# A nanobody against a bacterial methyltransferase family protein

Target sequence: MDANSPNKYAGSELELFSAVRNWKAYWCGQIQPLVEGDVLEVGAGIGSNTCVLDDGSARRWLCLEPDPELCIELRENVRATAAQRCYDTVCGTLASLDGQSFDTIVYIDVLEHIKDDRQELKRAASLLRPGGHLIVLSPAHNRLFSPFDAAIGHFRRYNRSMLQAISPAGLRLERMRYLDCAGMLLSAANMLLLRQSMPSKAQLQVWDRWIIPISRVLDPVFLYSVGKTIIAVWSKPER

Starting nanobody: DVQLQASGGGSVQAGGSLRLSCVASQNISRFSRVGWYRQVPGSQRERVALINPGEIFYAGSVEGRFTISRDNAKNSIYLQMNNLKPEDSAVYYCRAIEYVSYWGQGTQVTVSS

Predicted structure:
């Protein structure tokens, strides 16, 4: 019984997704070569993506998480991983990062939880150094918005035009890819048939074990034009 | 549970070539991502070359000179390094990725001017 937790479902969702290894390997491979220099991970949660994404190439890594309970677990998890580096952790939002700047800023399944996503990305752009990259990975297609999305606190799912419309001034959109074309059907089926607020562990294991490998083969065949998740990459021009 | 044995390093004069090999103790076809990294003592590890699903990445400093390949039949990952420069001197580590990362022990490359 966790009825008194303000982020109960969000916390449960983070725990369920922390072990989906094929999916993490897949999206990580799409963006990891761009993750370099001083890195800001916005909405790091309990750190389930931090050590997967960090291959030791970054100079510094700051994990930003506004939920104080998640931030406690984040600090423990990134410390316990025996990483090549000491991770900075800040319990807060972008406003907590006065005067700092970064070479890479990543939002992995975060932006959809932020009501004013345009202002958020505008702020992130102001913290980005010339030549730096802003990376967003989020659930795709508002037409697939389901009771599960609402239950975990999503305001929206994204498509290409939505992300283009909130692109910060001064950044150039370099890449837009959809991932997990086969999982798009599973998300639609969940919306139409099951109406679950939270997927079962078995459903996630089937998705990760069987659906993701299929999508990994098919997504490049479709030139990454369809899928249940969208990646957008912006760069800040050199000056 | 998976061991990666890196070899092929050594000393070479600038402009020379080396081929690094990395042999896995298990079938490498299970790894969707493989790569080579390098590190100079006191510096952070640098990505050199990665084979990812659907694409290959090279660091800008090595593009056009280095070629990564894999041979699943021989359980091997290779890095062909041509036109070597003194700044390429480092310990080179192979990496294979499934759920977790497996790293080779490293092989030293030294390029003299």
């Amino acid at each position: 019984m966790d009825a008194n937790s303000p982020n109960k479902y969000a916390g449960s969702e983070l725990e369920l997704f922390s072990a989906v290894r094929n999916w993490k390997a897949y999206w990580c491979g799409q963006i990891q070569p761009l993750v370099e220099g001083d890195v800001l991970e916005v909405g790091a949660g309990i750190g389930s993506n931090t050590c997967v994404l960090d291959d030791g190439s970054a100079r510094r890594w700051l994990c930003l998480e506004p939920d104080p309970e998640l931030c406690i677990e984040l600090r423990e998890n990134v410390r316990a991983t025996a990483a090549q580096r000491c991770y900075d952790t800040v319990c807060g939002t972008l406003a907590s990062l006065d005067g700092q700047s970064f070479d890479t800023i990543v939002y992995i399944d975060v932006l959809e939880h932020i009501k004013d996503d345009r202002q958020e990305l505008k702020r992130a752009a102001s913290l980005l150094r010339p030549g730096g990259h802003l990376i967003v990975l989020s659930p795709a297609h508002n037409r697939l918005f389901s009771p599960f999305d609402a239950a975990i606190g999503h305001f929206r799912r994204y498509n290409r035009s939505m992300l283009q419309a909130i692109s910060p001034a001064g950044l150039r959109l370099e890449r837009m890819r959809y991932l997990d074309c086969a999982g798009m059907l599973l998300s639609a089926a969940n919306m139409l048939l099951l109406r679950q607020s939270m997927p079962s562990k078995a459903q996630l294991q089937v998705w990760d074990r069987w659906i993701i490998p299929i999508s990994r083969v098919l997504d490049p065949v479709f030139l990454y034009s369809v899928g249940k998740t969208i990646i957008a990459v912006w760069s800040k021009p050199e000056r | 549970d998976v061991q990666l044995q890196a070899s092929g390093g050594g000393s070479v004069q600038a402009g020379g070539s080396l081929r690094l090999s990395c042999v896995a103790s298990q079938n490498i076809s299970r790894f969707s991502r493989v790569g080579w990294y390098r590190q100079v003592p006191g510096s952070q590890r640098e990505r050199v070359a990665l084979i990812n699903p659907g694409e290959i990445f090279y660091a800008g400093s090595v593009e056009g000179r280095f070629t990564i390949s894999r041979d699943n039949a021989k359980n091997s990952i290779y890095l062909q390094m041509n036109n070597l420069k003194p700044e390429d001197s480092a310990v080179y580590y192979c990496r294979a990725i499934e759920y977790v990362s497996y790293w080779g022990q490293g092989t030293q490359v030294t390029v003299s001017s």

The site on this methyltransferase family protein centred on a helical stretch carrying G29, Q32 and P33, beside a loop running from D55 to R59. The binder's framework residues Y37, Q44, R45 and R47 met that loop, while its three variable loops, the CDRs, reached the helical stretch and target arginines R21, R177 and R216. Residues are numbered sequentially along each chain, not by an antibody scheme.

All structures and binding outcomes here were predicted by computer, and none was measured. Each mutant was made from the best design so far, called the template.

## The CDRs around the target helix

The first mutant combined R33K in CDR1 with Y99M in CDR3. Binder R33 had rested on target G29 and hydrogen-bonded to target Q32, while Y99 lay against target R21. Predicted affinity following these mutations turned out lower. The mutant could not be placed reliably on the target, and neither mutation could be blamed alone.

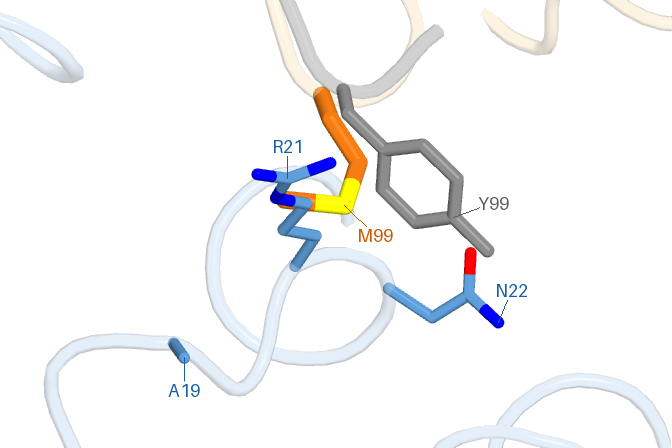
Y99M, laid onto the template's pose, with the old side chain gray, the new one orange and target A19, R21 and N22 blue. In every panel, a dashed line is a polar contact in that particular model; the text goes by what most predictions agree on, which may be fewer bonds.

In CDR2, P53R and F57W replaced a proline that touched target R216 and a phenylalanine that lay on target P33. According to the prediction, the pair made the binder worse at holding the target. Its position was uncertain, but charge repulsion from target R216 or the bulk of tryptophan may have contributed.

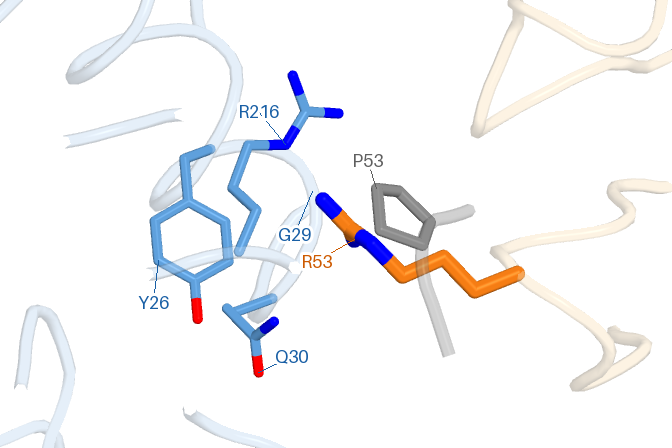
P53R with target Y26, G29, Q30 and R216.

I97K changed a CDR3 isoleucine that had no lasting contact with the target. For this mutant, the modelled interface bound worse. No dependable arrangement emerged, so contacts could not explain the loss, and the starting design remained the template.

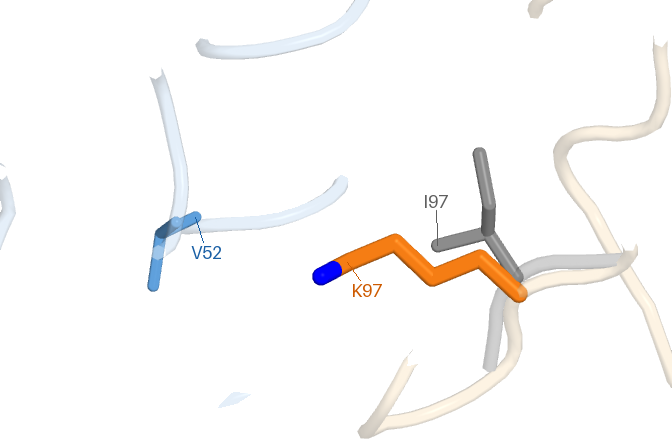
I97K, laid onto the template's pose, with target V52.

S32D put a carboxylate on a CDR1 position where serine had only grazed target R216. Against the template, it likely won on predicted binding. The aspartate settled against R216 and formed a salt bridge, a charge pairing that plausibly explained the gain. Binder R47 also traded its packing on target Q32 for a hydrogen bond to the backbone of target P33. S32D was carried forward.

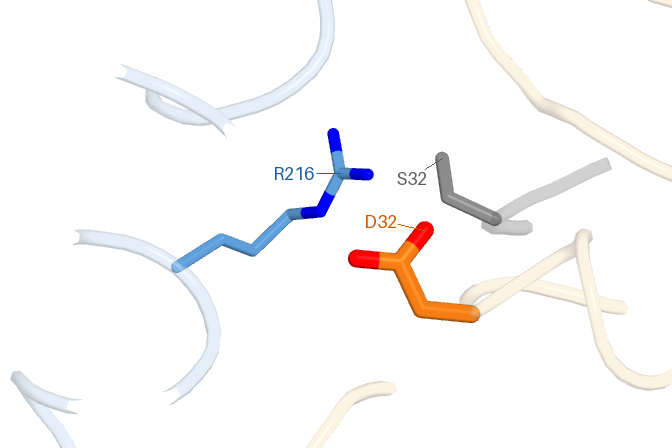
S32D with target R216.

The next mutant paired R33L with I97K. Binder R33 had touched target C28 and G29 and hydrogen-bonded to Q32, whereas I97 still lacked a steady partner. Computed binding moved sharply upward, and both mutations entered the template.

The binder shifted, with L33 covering target G29, Q32 and P33, and K97 lying against target C28 and Q32. The backbone of binder F31 gained a hydrogen bond to target R216, and binder D32 reached target A25. Leucine probably suited the uncharged glycine and proline surface. Since I97K alone had been unfavorable, its effect may have depended on removing the nearby positive charge of R33, or leucine may simply have outweighed it.

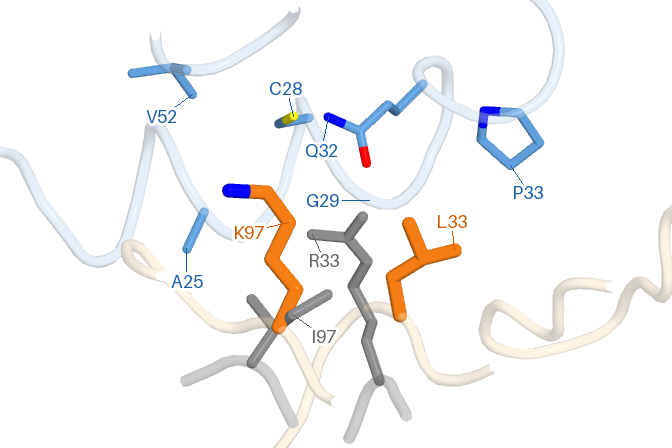
R33L and I97K with target A25, C28, G29, Q32, P33 and V52.

N52G removed a CDR2 side chain that had hydrogen-bonded to the backbone of target G29. In the prediction, this seemed to help binding. Glycine made no persistent contact itself, but neighbouring binder P53 now sat against target G29 and Q30. Removing the side chain perhaps let the loop approach the helix, which offset lost contacts between binder D32 and target A25 and between binder Y99 and target F17. N52G was kept.

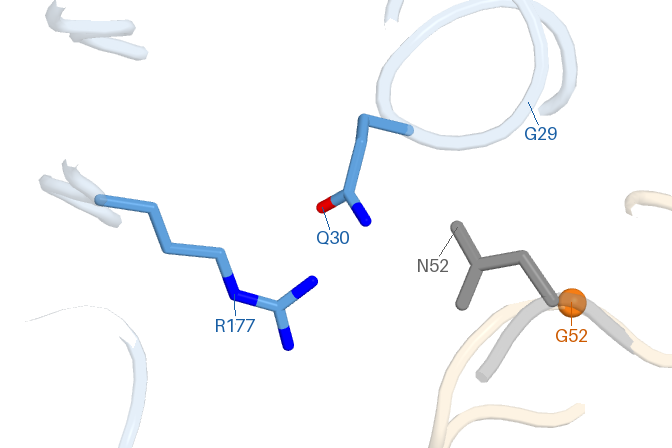
N52G with target G29, Q30 and R177.

## The surface around target P33 and its flanks

F57W and Y99R changed two binder aromatics: F57 had rested on target P33 and L34, and Y99 on target R21, K24 and V52. Predicted affinity turned out much lower, and the complex had no well-defined arrangement. An arginine beside target R21 and K24 could have been repelled, although the tryptophan could also have been responsible.

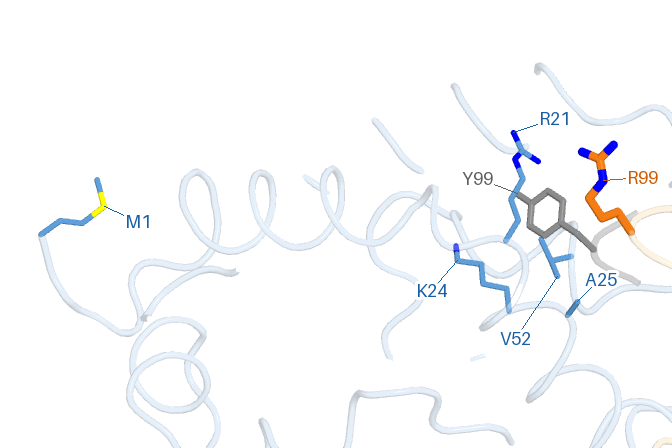
Y99R with target M1, R21, K24, A25 and V52.

L33D replaced the leucine covering target G29, Q32 and P33 with a charged residue of similar shape. According to the prediction, it made the binder far worse at holding the target. Aspartate only brushed target A25 and G29. Binder L50 and P53 came away from target P33 and G29, respectively, and binder Q44 lost its hydrogen bond to the backbone of target A58. Burying a carboxylate without a compensating partner is costly, which suggested that this patch preferred a nonpolar side chain.

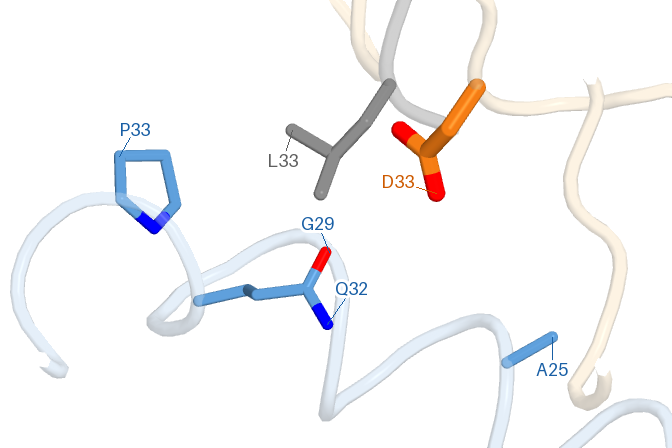
L33D with target A25, G29, Q32 and P33.

L33R and F57H altered that same leucine along with the phenylalanine on target P33 and L34. For this mutant, the modelled interface bound far worse, and no trustworthy placement was found. Both mutations put more polar groups beside target P33, a possible cause, though their effects were not separated.

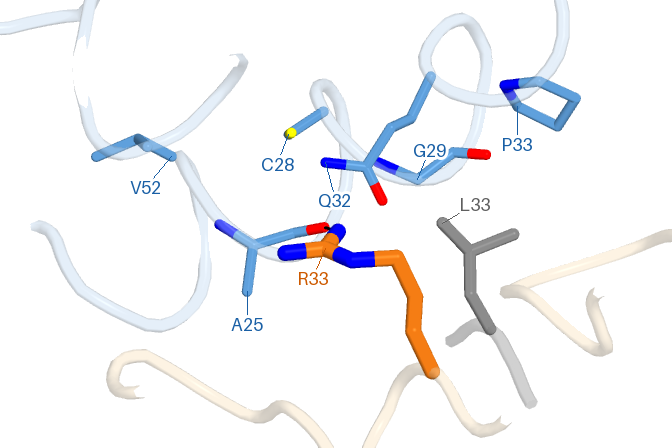
L33R with target A25, C28, G29, Q32, P33 and V52.

D32M and L50A changed the aspartate paired with target R216 and a CDR2 leucine touching target P33. Against the template, the pair likely lost on predicted binding. Methionine lay against target Y26 and R216 but could not form a salt bridge, alanine made no steady contact, and binder F57 left target L34. Either the missing charge or the reduced packing could have accounted for the decline.

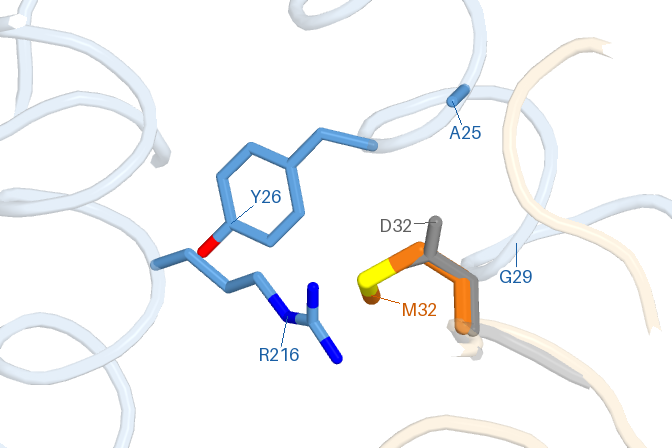
D32M with target A25, Y26, G29 and R216.

## CDR3 and CDR2 on either side of the helix

K97Q neutralized a lysine that had leaned on target C28 and Q32 and hydrogen-bonded to the backbone of target V52. Computed binding moved neither clearly up nor down. Glutamine kept the C28 contact and bonded to the backbone of target A25 instead, so one polar contact may have stood in for another. The template retained K97.

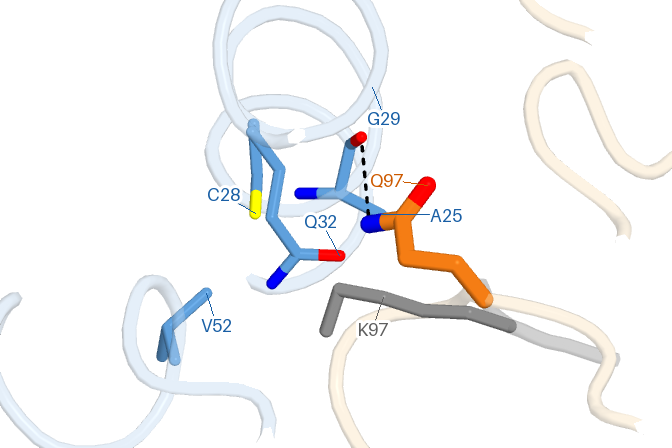
K97Q with target A25, C28, G29, Q32 and V52.

P53D and K97R replaced the proline on target G29 and Q30 and the lysine that reached target C28, Q32 and V52. In the prediction, they seemed to hurt binding badly, and the binder's position was left unresolved. Losing proline's rigid ring or accommodating arginine's larger head might have disturbed the fit.

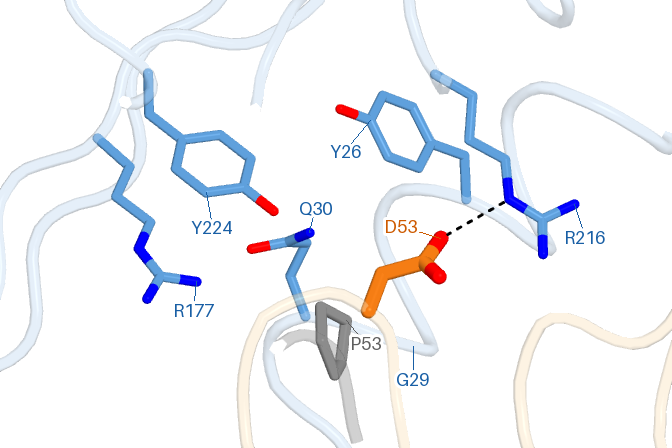
P53D with target Y26, G29, Q30, R177, R216 and Y224.

E98D and V100D came together in CDR3, where E98 had skimmed target A25 and V100 had touched target M1 and A3. Predicted affinity following these mutations turned out higher. D98 still only skimmed A25, but D100 formed a salt bridge with target R21, and the backbone of binder S29 gained a hydrogen bond to target R216. The new charge pair offered a plausible explanation, although neither mutation was tested alone. Both joined the template.

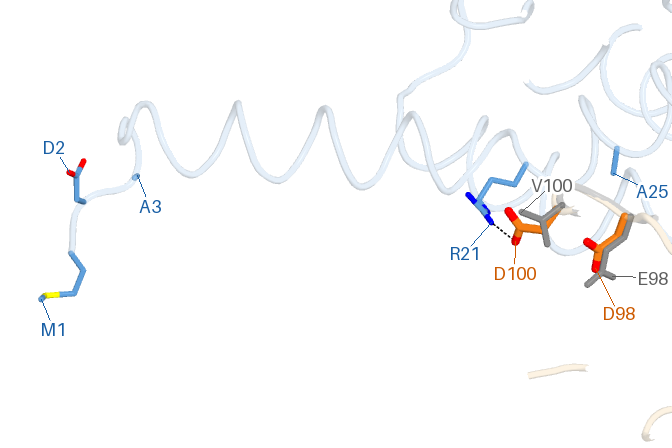
V100D and E98D with target M1, D2, A3, R21 and A25.

F57Y added a hydroxyl to the ring resting on target P33. According to the prediction, it made the binder about as good at holding the target as before. Tyrosine preserved that contact and added a hydrogen bond to target R175, which perhaps merely replaced bonds to water. The template kept F57.

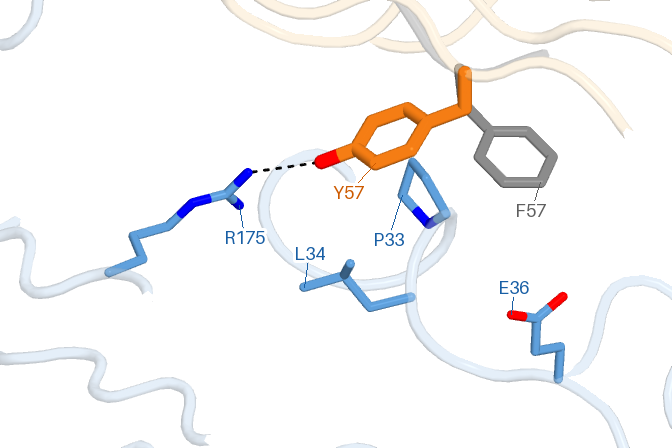
F57Y with target P33, L34, E36 and R175.

L50F enlarged the CDR2 leucine that touched target P33. For this mutant, the modelled interface bound far worse. Phenylalanine still reached P33, but binder R47 lost its packing there and leaned on target S57. The ring may have crowded R47, though these modest contact changes did not fully explain so large a loss.

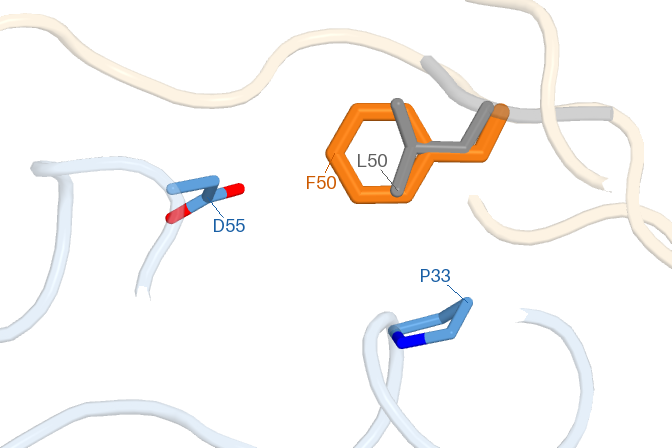
L50F with target P33 and D55.

## The whole interface

The best design carried S32D, R33L, N52G, I97K, E98D and V100D. It was predicted to bind far better than the starting nanobody, with a confidently modelled interface.

Final sequence: DVQLQASGGGSVQAGGSLRLSCVASQNISRFDLVGWYRQVPGSQRERVALIGPGEIFYAGSVEGRFTISRDNAKNSIYLQMNNLKPEDSAVYYCRAKDYDSYWGQGTQVTVSS

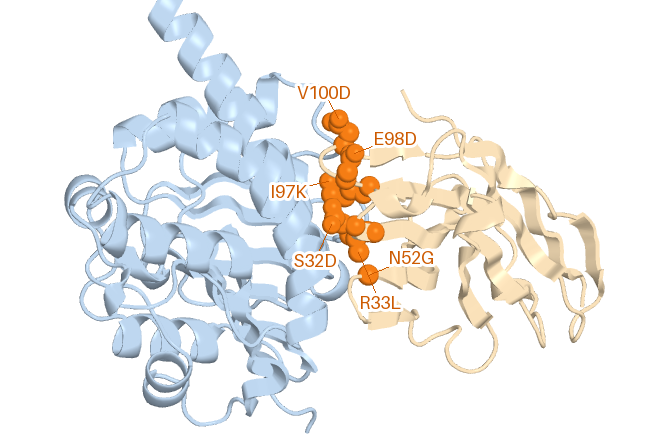
The whole final complex, with the target pale blue, the binder pale orange and side chains that differ from the start as orange spheres.

The predictions favored a closely fitted nonpolar centre, with binder L33, L50 and F57 gathered around target P33, and a glycine at binder position 52 next to P53, which lay on target G29 and Q30. Tyrosine served about as well at position 57, and alongside L33, position 97 accepted lysine or glutamine.

Around that centre, the favored design matched acidic side chains to target arginines: binder D32 with R216, E55 with R175 and D100 with R21. Binder Y99 covered target F17, R21, K24 and V52. Binder Y37 and R47 held target D55, and binder R95 bonded to target Q32, although these three, like E55, were never varied.

The clearest things to avoid in the binder, by prediction, were aspartate at 33, phenylalanine at 50, and lysine at 97 while R33 remained. Charged residues at 53, tryptophan or histidine at 57, and replacements of D32 or Y99 were also disfavored, but only in double mutants, so their individual costs remained uncertain.